The target, a bacterial rhodanese-related sulfurtransferase: MTDDNLSWLSRWYLAQCDGDWEHSHGVTIGTLDNPGWWLRIDLSGTPMEGRAFARVEHGEPSSDLDEWQLTGSWWVAQVKGGTFEVACGPLDLVAAVGVFRRWVATLA

The starting design, a 67-residue minibinder: KKKAKFSKDLRKALERVIDLFDDGNYDAAIELLDKLEEEADAAGDIDLSIFFWLLKKWVKREKEAAQ

Structure prediction before any mutation:
Amino acid sequence: MTDDNLSWLSRWYLAQCDGDWEHSHGVTIGTLDNPGWWLRIDLSGTPMEGRAFARVEHGEPSSDLDEWQLTGSWWVAQVKGGTFEVACGPLDLVAAVGVFRRWVATLA
Amino acid sequence: KKKAKFSKDLRKALERVIDLFDDGNYDAAIELLDKLEEEADAAGDIDLSIFFWLLKKWVKREKEAAQ
Repeated sequence: MTDDNLSWLSRWYLAQCDGDWEHSHGVTIGTLDNPGWWLRIDLSGTPMEGRAFARVEHGEPSSDLDEWQLTGSWWVAQVKGGTFEVACGPLDLVAAVGVFRRWVATLA
Repeated sequence: KKKAKFSKDLRKALERVIDLFDDGNYDAAIELLDKLEEEADAAGDIDLSIFFWLLKKWVKREKEAAQ
């Protein structure tokens, strides 16, 4: 296993691909106009399906909201409707993937 | 329902948050932002939902700083 969270996510994704799952499920990513990123991972048919996830919130705002949104570190993650969802700041994508990675590690 | 009505409703909601915040009524501002976040989430508008969540965290910080 590599230490890099994005390489890890790639390997996790491949591990779910059994010739069937990847035709109906997957991982999607996009940008926010705040700005930032969002990441959604469909948990159906994976070992994480139905597993409890406590909502994760990270971020200590400064008095300058605009500066914090752009350059600060923030993310919020939850499981909703069988989907893992995380939103994060522009520089936080790797950390956001790390939230999912750490949750998956609890299976061990 | 129409774009003009949506913009008007959003403007009113933001003006109410600002009025509550300026009056020092931080708990009411946080409560309204929480509701607005939930409504945006239910509508599938992640940009707006995250905007309200970020603003809510900032108002919480301002409340603590005022104490």

The site combines a largely nonpolar surface on the target's strands (L32, W38, W74, V76, A87) with helical residues L65, W68 and Q69. Target loops at D33–N34 and P61–D64 offer hydrogen bonding partners. The binder lays its third helix across this site, while E37 and D41 on its second helix form salt bridges to target R55 and K80. All structures and outcomes here are computed rather than measured, so real binding may differ.

Round 1 applies D47E/W53M/K57V to the third helix of the starting design. Binder D47 hydrogen bonds with target D33 and N34, W53 bonds to target E57 and rests on W74 and V76, and K57 forms a salt bridge with that same glutamate. Computed binding goes down. The binder shifts, these polar links disappear, and M53 reaches only target V76. Losing the broad indole ring may matter, but the changes cannot be judged separately. The starting design remains the current lead.

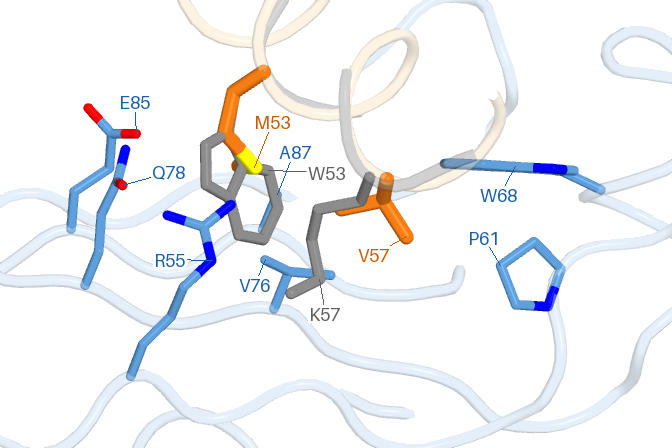
W53M/K57V near target W68 and V76, with the old binder laid onto the new pose; old side chains are gray, new ones orange and target residues blue. Each close-up shows one of several predicted models, with close polar atoms joined by dashes; only those that persist from model to model count as bonds in the text.

Round 2 tries R61D. Binder R61, late in the third helix, lies along target P61, S62 and S63 and hydrogen bonds to the proline's backbone. The variant is a poorer predicted binder and is set aside. Aspartate touches only target P61, probably because it is too short to cover the loop and cannot donate the hydrogen bond.

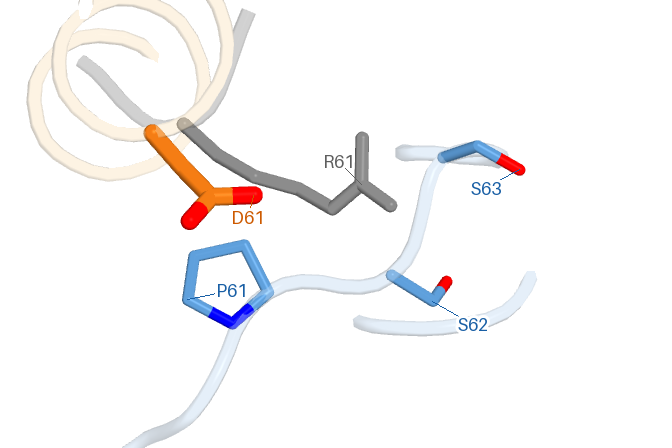
R61D beside target P61, S62 and S63.

In round 3 the change is W58H. Binder W58 sits against target L65 and hydrogen bonds to the backbone at S62 and S63. Computed binding drops sharply, so tryptophan stays. The variant cannot be placed reliably on the target, leaving its contacts unknown. Histidine's smaller ring plausibly fills this space less well.

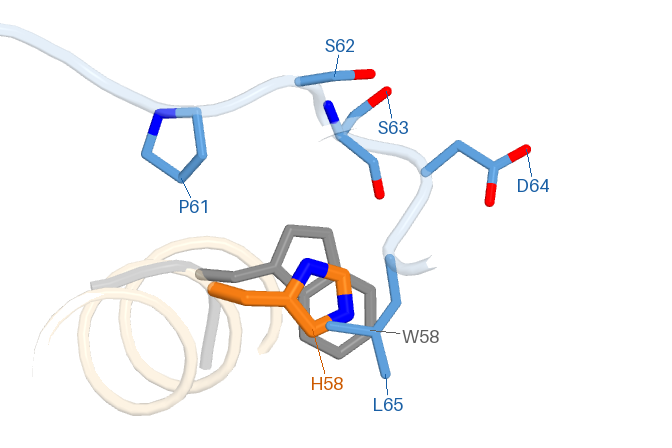
W58H with target residues P61 through L65.

Round 4 combines D47E/K57V/R61Y. The old residues contact, respectively, the target's D33–N34 loop, its E57, G59 and W68, and its P61–S63 stretch. This combination outperforms the starting design in silico and becomes the current lead. Binder E47 keeps a bond to the backbone of target D33 and also reaches L32, V57 meets target P61 and W68, and Y61 lies over target P61 and S62. The new packing may offset the lost salt bridge, though no single change can be credited. Since D47E/K57V is acceptable here, suspicion for round 1 leans toward W53M.

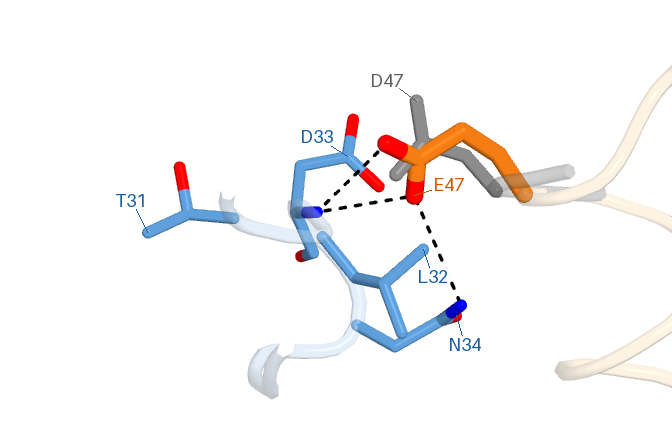
D47E next to target L32, D33 and N34.

Round 5 makes I46S near the start of the third helix, where isoleucine nestles against target L32 and W38. The result is expected to be a weaker binder and is not kept. Serine leaves both partners and only grazes target R40, which suggests that this greasy patch needs a larger, nonpolar side chain.

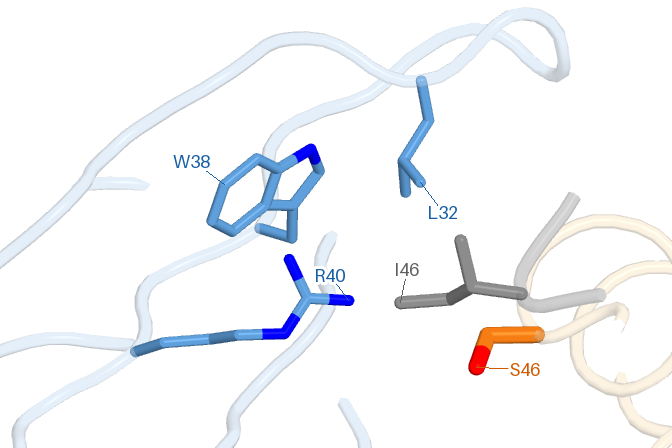
I46S with target L32, W38 and R40.

Round 6 brings D41E/E47Y/V57T. Binder D41 pairs with target K80, E47 holds the backbone of target D33, and V57 touches target P61 and W68. The variant underperforms the current lead in silico. E41 switches to target R55, Y47 still touches the loop but loses the hydrogen bond, and T57 retains only target W68. Any of these differences could contribute.

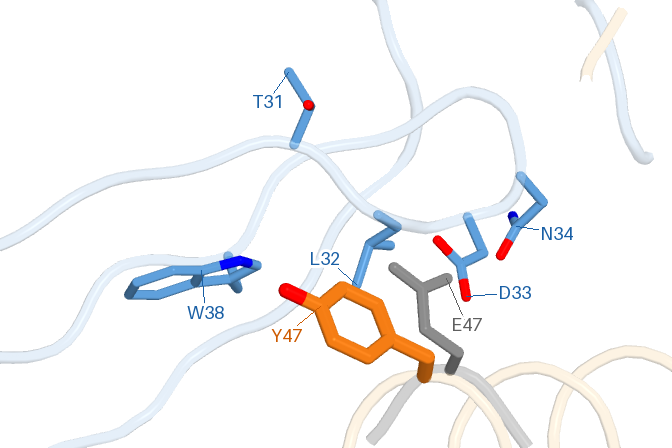
E47Y among target L32, D33, N34 and W38.

Round 7 tests W53K. Binder W53 covers target W74 and V76 while hydrogen bonding to target E57. This is a much poorer predicted binder, and it is discarded. No dependable bound arrangement emerges. Lysine could in principle pair with the glutamate, but a thin, charged chain is probably no substitute for a flat ring on this surface.

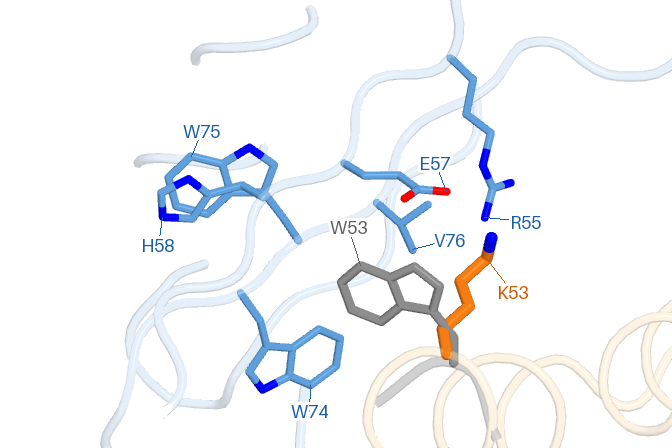
W53K laid onto the earlier design's pose, near target E57, W74 and V76.

Round 8 introduces F51E in the third helix, where phenylalanine only brushes target N34. Computed binding goes up, and the change joins the current lead. Binder E51 hydrogen bonds to target N34 and Q69, while I50 gains contact with target N34 and W53 with target H58. Binder K2 and K5 lose their links to target D33. The likely lesson is that a position facing amide side chains is better served by a hydrogen bond acceptor than by a mostly idle ring.

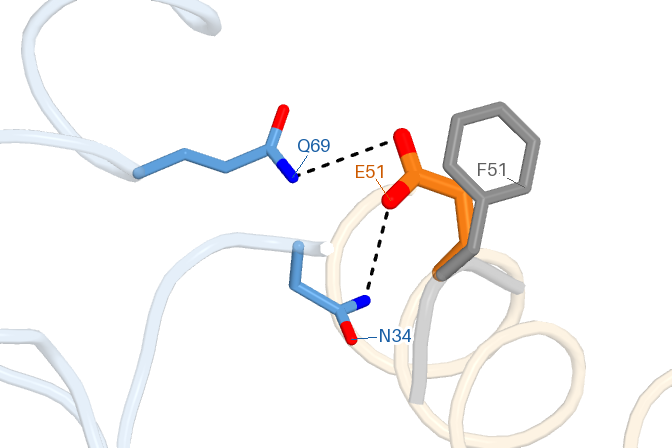
F51E with target N34 and Q69.

Round 9 turns to E38N, at a second-helix position with no lasting target contact. The variant is a better predicted binder and takes over as the current lead. Asparagine has no regular partner either, so the contacts do not explain the gain.

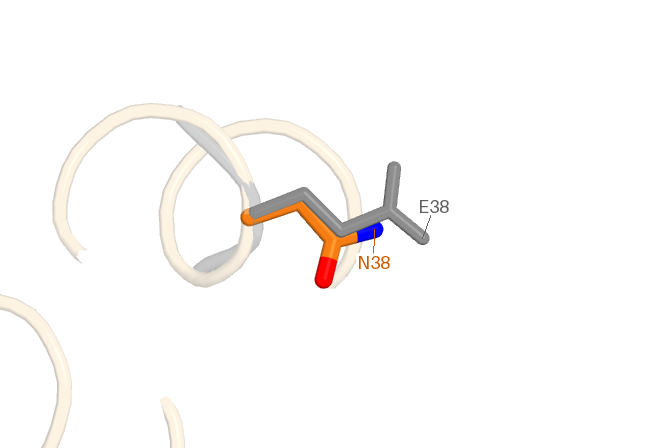
E38N, with no target residue close enough to draw.

Round 10 makes I46P, replacing the isoleucine that leans on target L32 and W38. Computed binding falls steeply, and I46 is retained. Proline touches target W38 and R40 but, like serine, misses L32. Neighboring binder E47 also loses its hydrogen bonds to target D33 and N34. Although binder I50 picks up target L32 and W38, the rigid proline may alter how this end of the helix meets the loop.

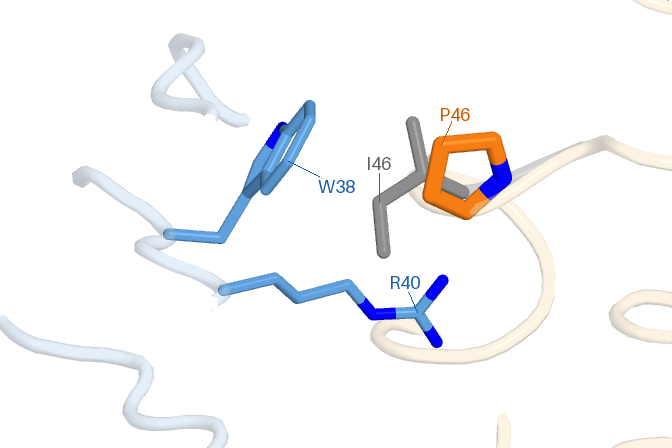
I46P near target W38 and R40, with the old binder laid onto the new pose.

In round 11, K3R alters a first-helix lysine that has no steady partner on the target. Computed binding is essentially unchanged, and the current lead stands. Arginine forms a salt bridge to target D33, but such a pair may be worth little when water competes for both charges.

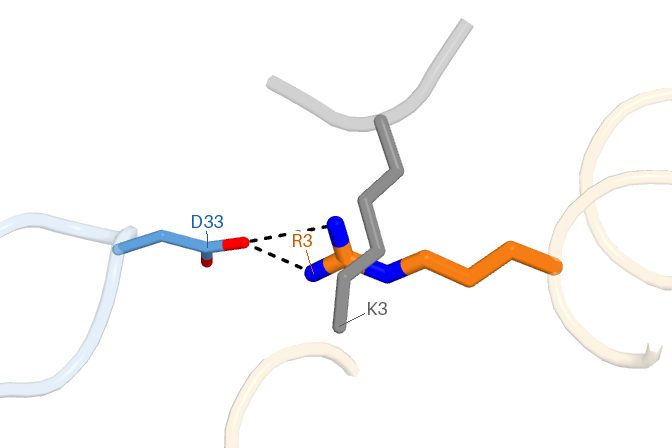
K3R and target D33, with the old binder laid onto the new pose.

Round 12 applies W58H to the current lead, where binder W58 contacts target L65 and W68 and bonds to the S62 backbone. The variant underperforms in silico and is dropped. Histidine keeps target L65 and bonds to Q69, but gives up W68 and S62, while binder E51 loses its own bond to Q69. As round 3 suggested, the smaller ring seems unable to span the target's helix and loop as tryptophan does.

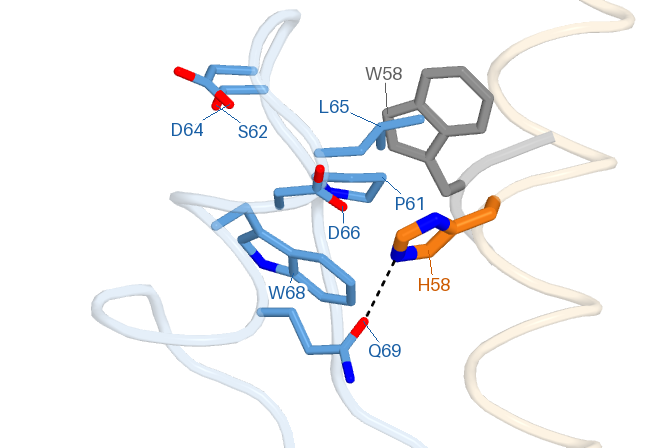
W58H among target S62, L65, W68 and Q69.

Round 13 combines I46L/E51S/W58M. Binder I46 touches target L32 and W38, E51 links target N34 and Q69, and W58 spans target S62, L65 and W68. The design is expected to be a weaker binder than the current lead. Leucine preserves the nonpolar contacts, but serine bonds only to target N34, and methionine lies against target L65, W68 and Q69 without bonding to the loop. The missing hydrogen bonds are a plausible cause, though none of the changes is isolated.

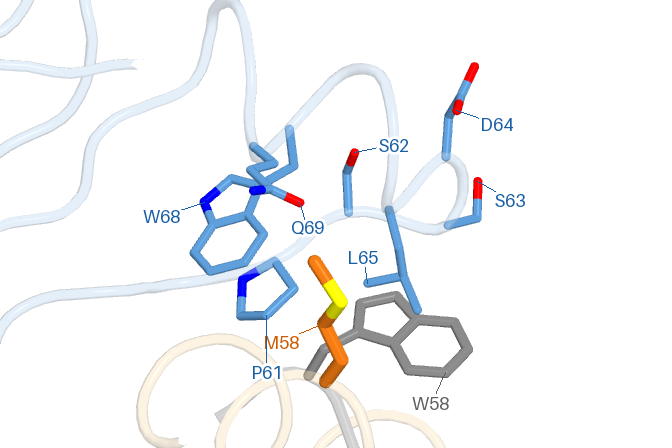
W58M with target S62, L65, W68 and Q69.

Round 14 changes the binder's N-terminus with K1S/K3R/A4R. K1 makes only glancing contact with target D33, and the other two have no consistent partner. The variant outperforms in silico, and all three changes enter the current lead. None of the new residues engages the target steadily, so the interface offers no clear explanation.

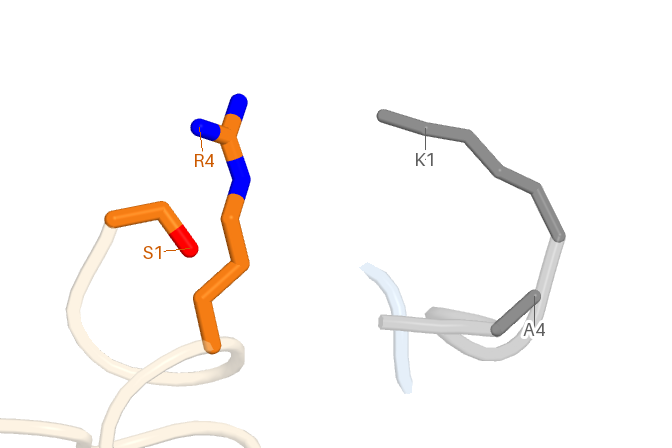
K1S/A4R, with the old binder laid onto the new pose and no target residue near enough to draw.

Round 15 tries D41M/E47I/E62Q. Binder D41 pairs with target K80, E47 hydrogen bonds with target D33 and N34, and E62 just skims target S63. Computed binding goes down a long way, and nothing is carried forward. M41 touches target Q78 and bonds to K80 through backbone, but the salt bridge is gone. I47 scarcely reaches the target, while Q62 gains a bond to the backbone of target S63. The losses at binder positions 41 and 47 probably outweigh the gains, in unknown proportions.

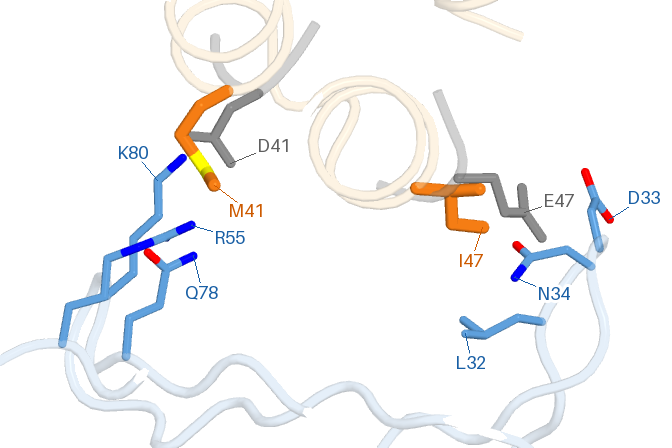
E47I/D41M with target L32, D33, N34, Q78 and K80.

Round 16 makes W53M/W58H/E62F. Binder W53 contacts target E57, H58, W74 and V76, W58 holds target S62, S63, L65 and W68, and E62 lies at the fringe by target S63. The variant underperforms heavily in silico and is not adopted. The binder shifts: M53 keeps only target V76, H58 touches target P61 and L65 without the backbone bonds, and F62 rests on target S63. The salt bridges to target R55 and K80 also break. Removing both tryptophans likely unseats the helix, in line with their single replacements.

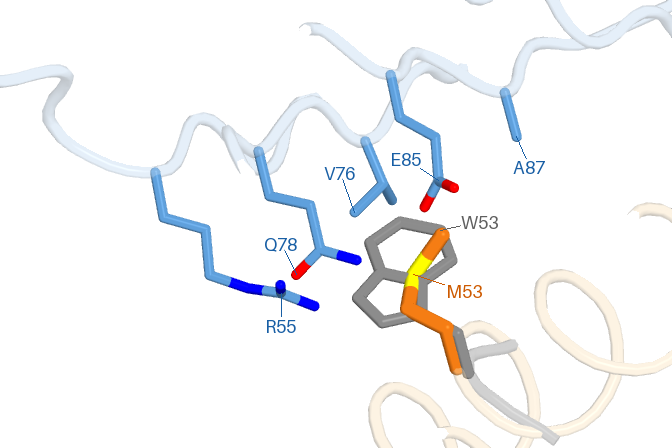
W53M near target R55, V76 and Q78, with the old binder laid onto the new pose.

The best design overall comes from round 14. It carries K1S/K3R/A4R/E38N/D47E/F51E/K57V/R61Y and is a far better predicted binder than the starting design.

Its sequence: SKRRKFSKDLRKALERVIDLFDDGNYDAAIELLDKLENEADAAGDIELSIEFWLLKVWVKYEKEAAQ

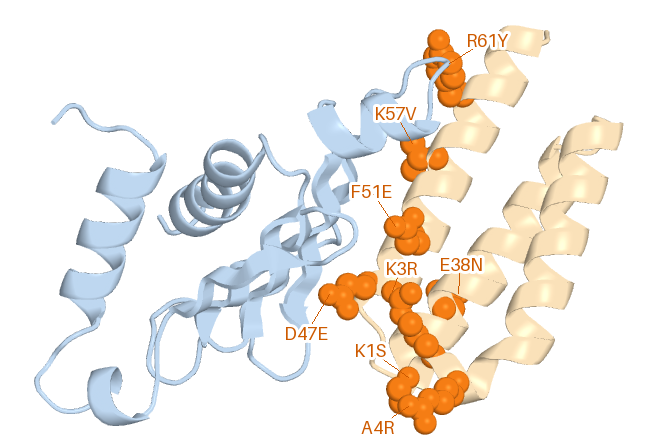
The whole final complex, with the target pale blue, the binder pale orange and side chains that differ from the start as orange spheres.

For this target, the predictions favor a helix anchored by two tryptophans, each combining broad packing with hydrogen bonding: binder W53 over target E57, W74 and V76, and binder W58 between target L65, W68 and the S62–S63 backbone. They favor isoleucine at binder position 46, against target L32 and W38, and glutamate at 51, reaching target N34 and Q69. Binder I50 and L54 complete the nonpolar face and E37 pairs with target R55, although these three are untested. With support only from combined changes, the predictions also favor binder E47 at the target's D33 loop, D41 opposite target K80, and V57 with a large Y61 around target P61. Changes at binder position 38 and the N-terminus raise computed binding for reasons the contacts do not reveal.

The predictions argue against replacing either binder tryptophan with a smaller side chain, putting serine or proline at 46, or shortening 61 to aspartate. Less certainly, they disfavor tyrosine or isoleucine at 47, both of which give up the hydrogen bond to the backbone of target D33.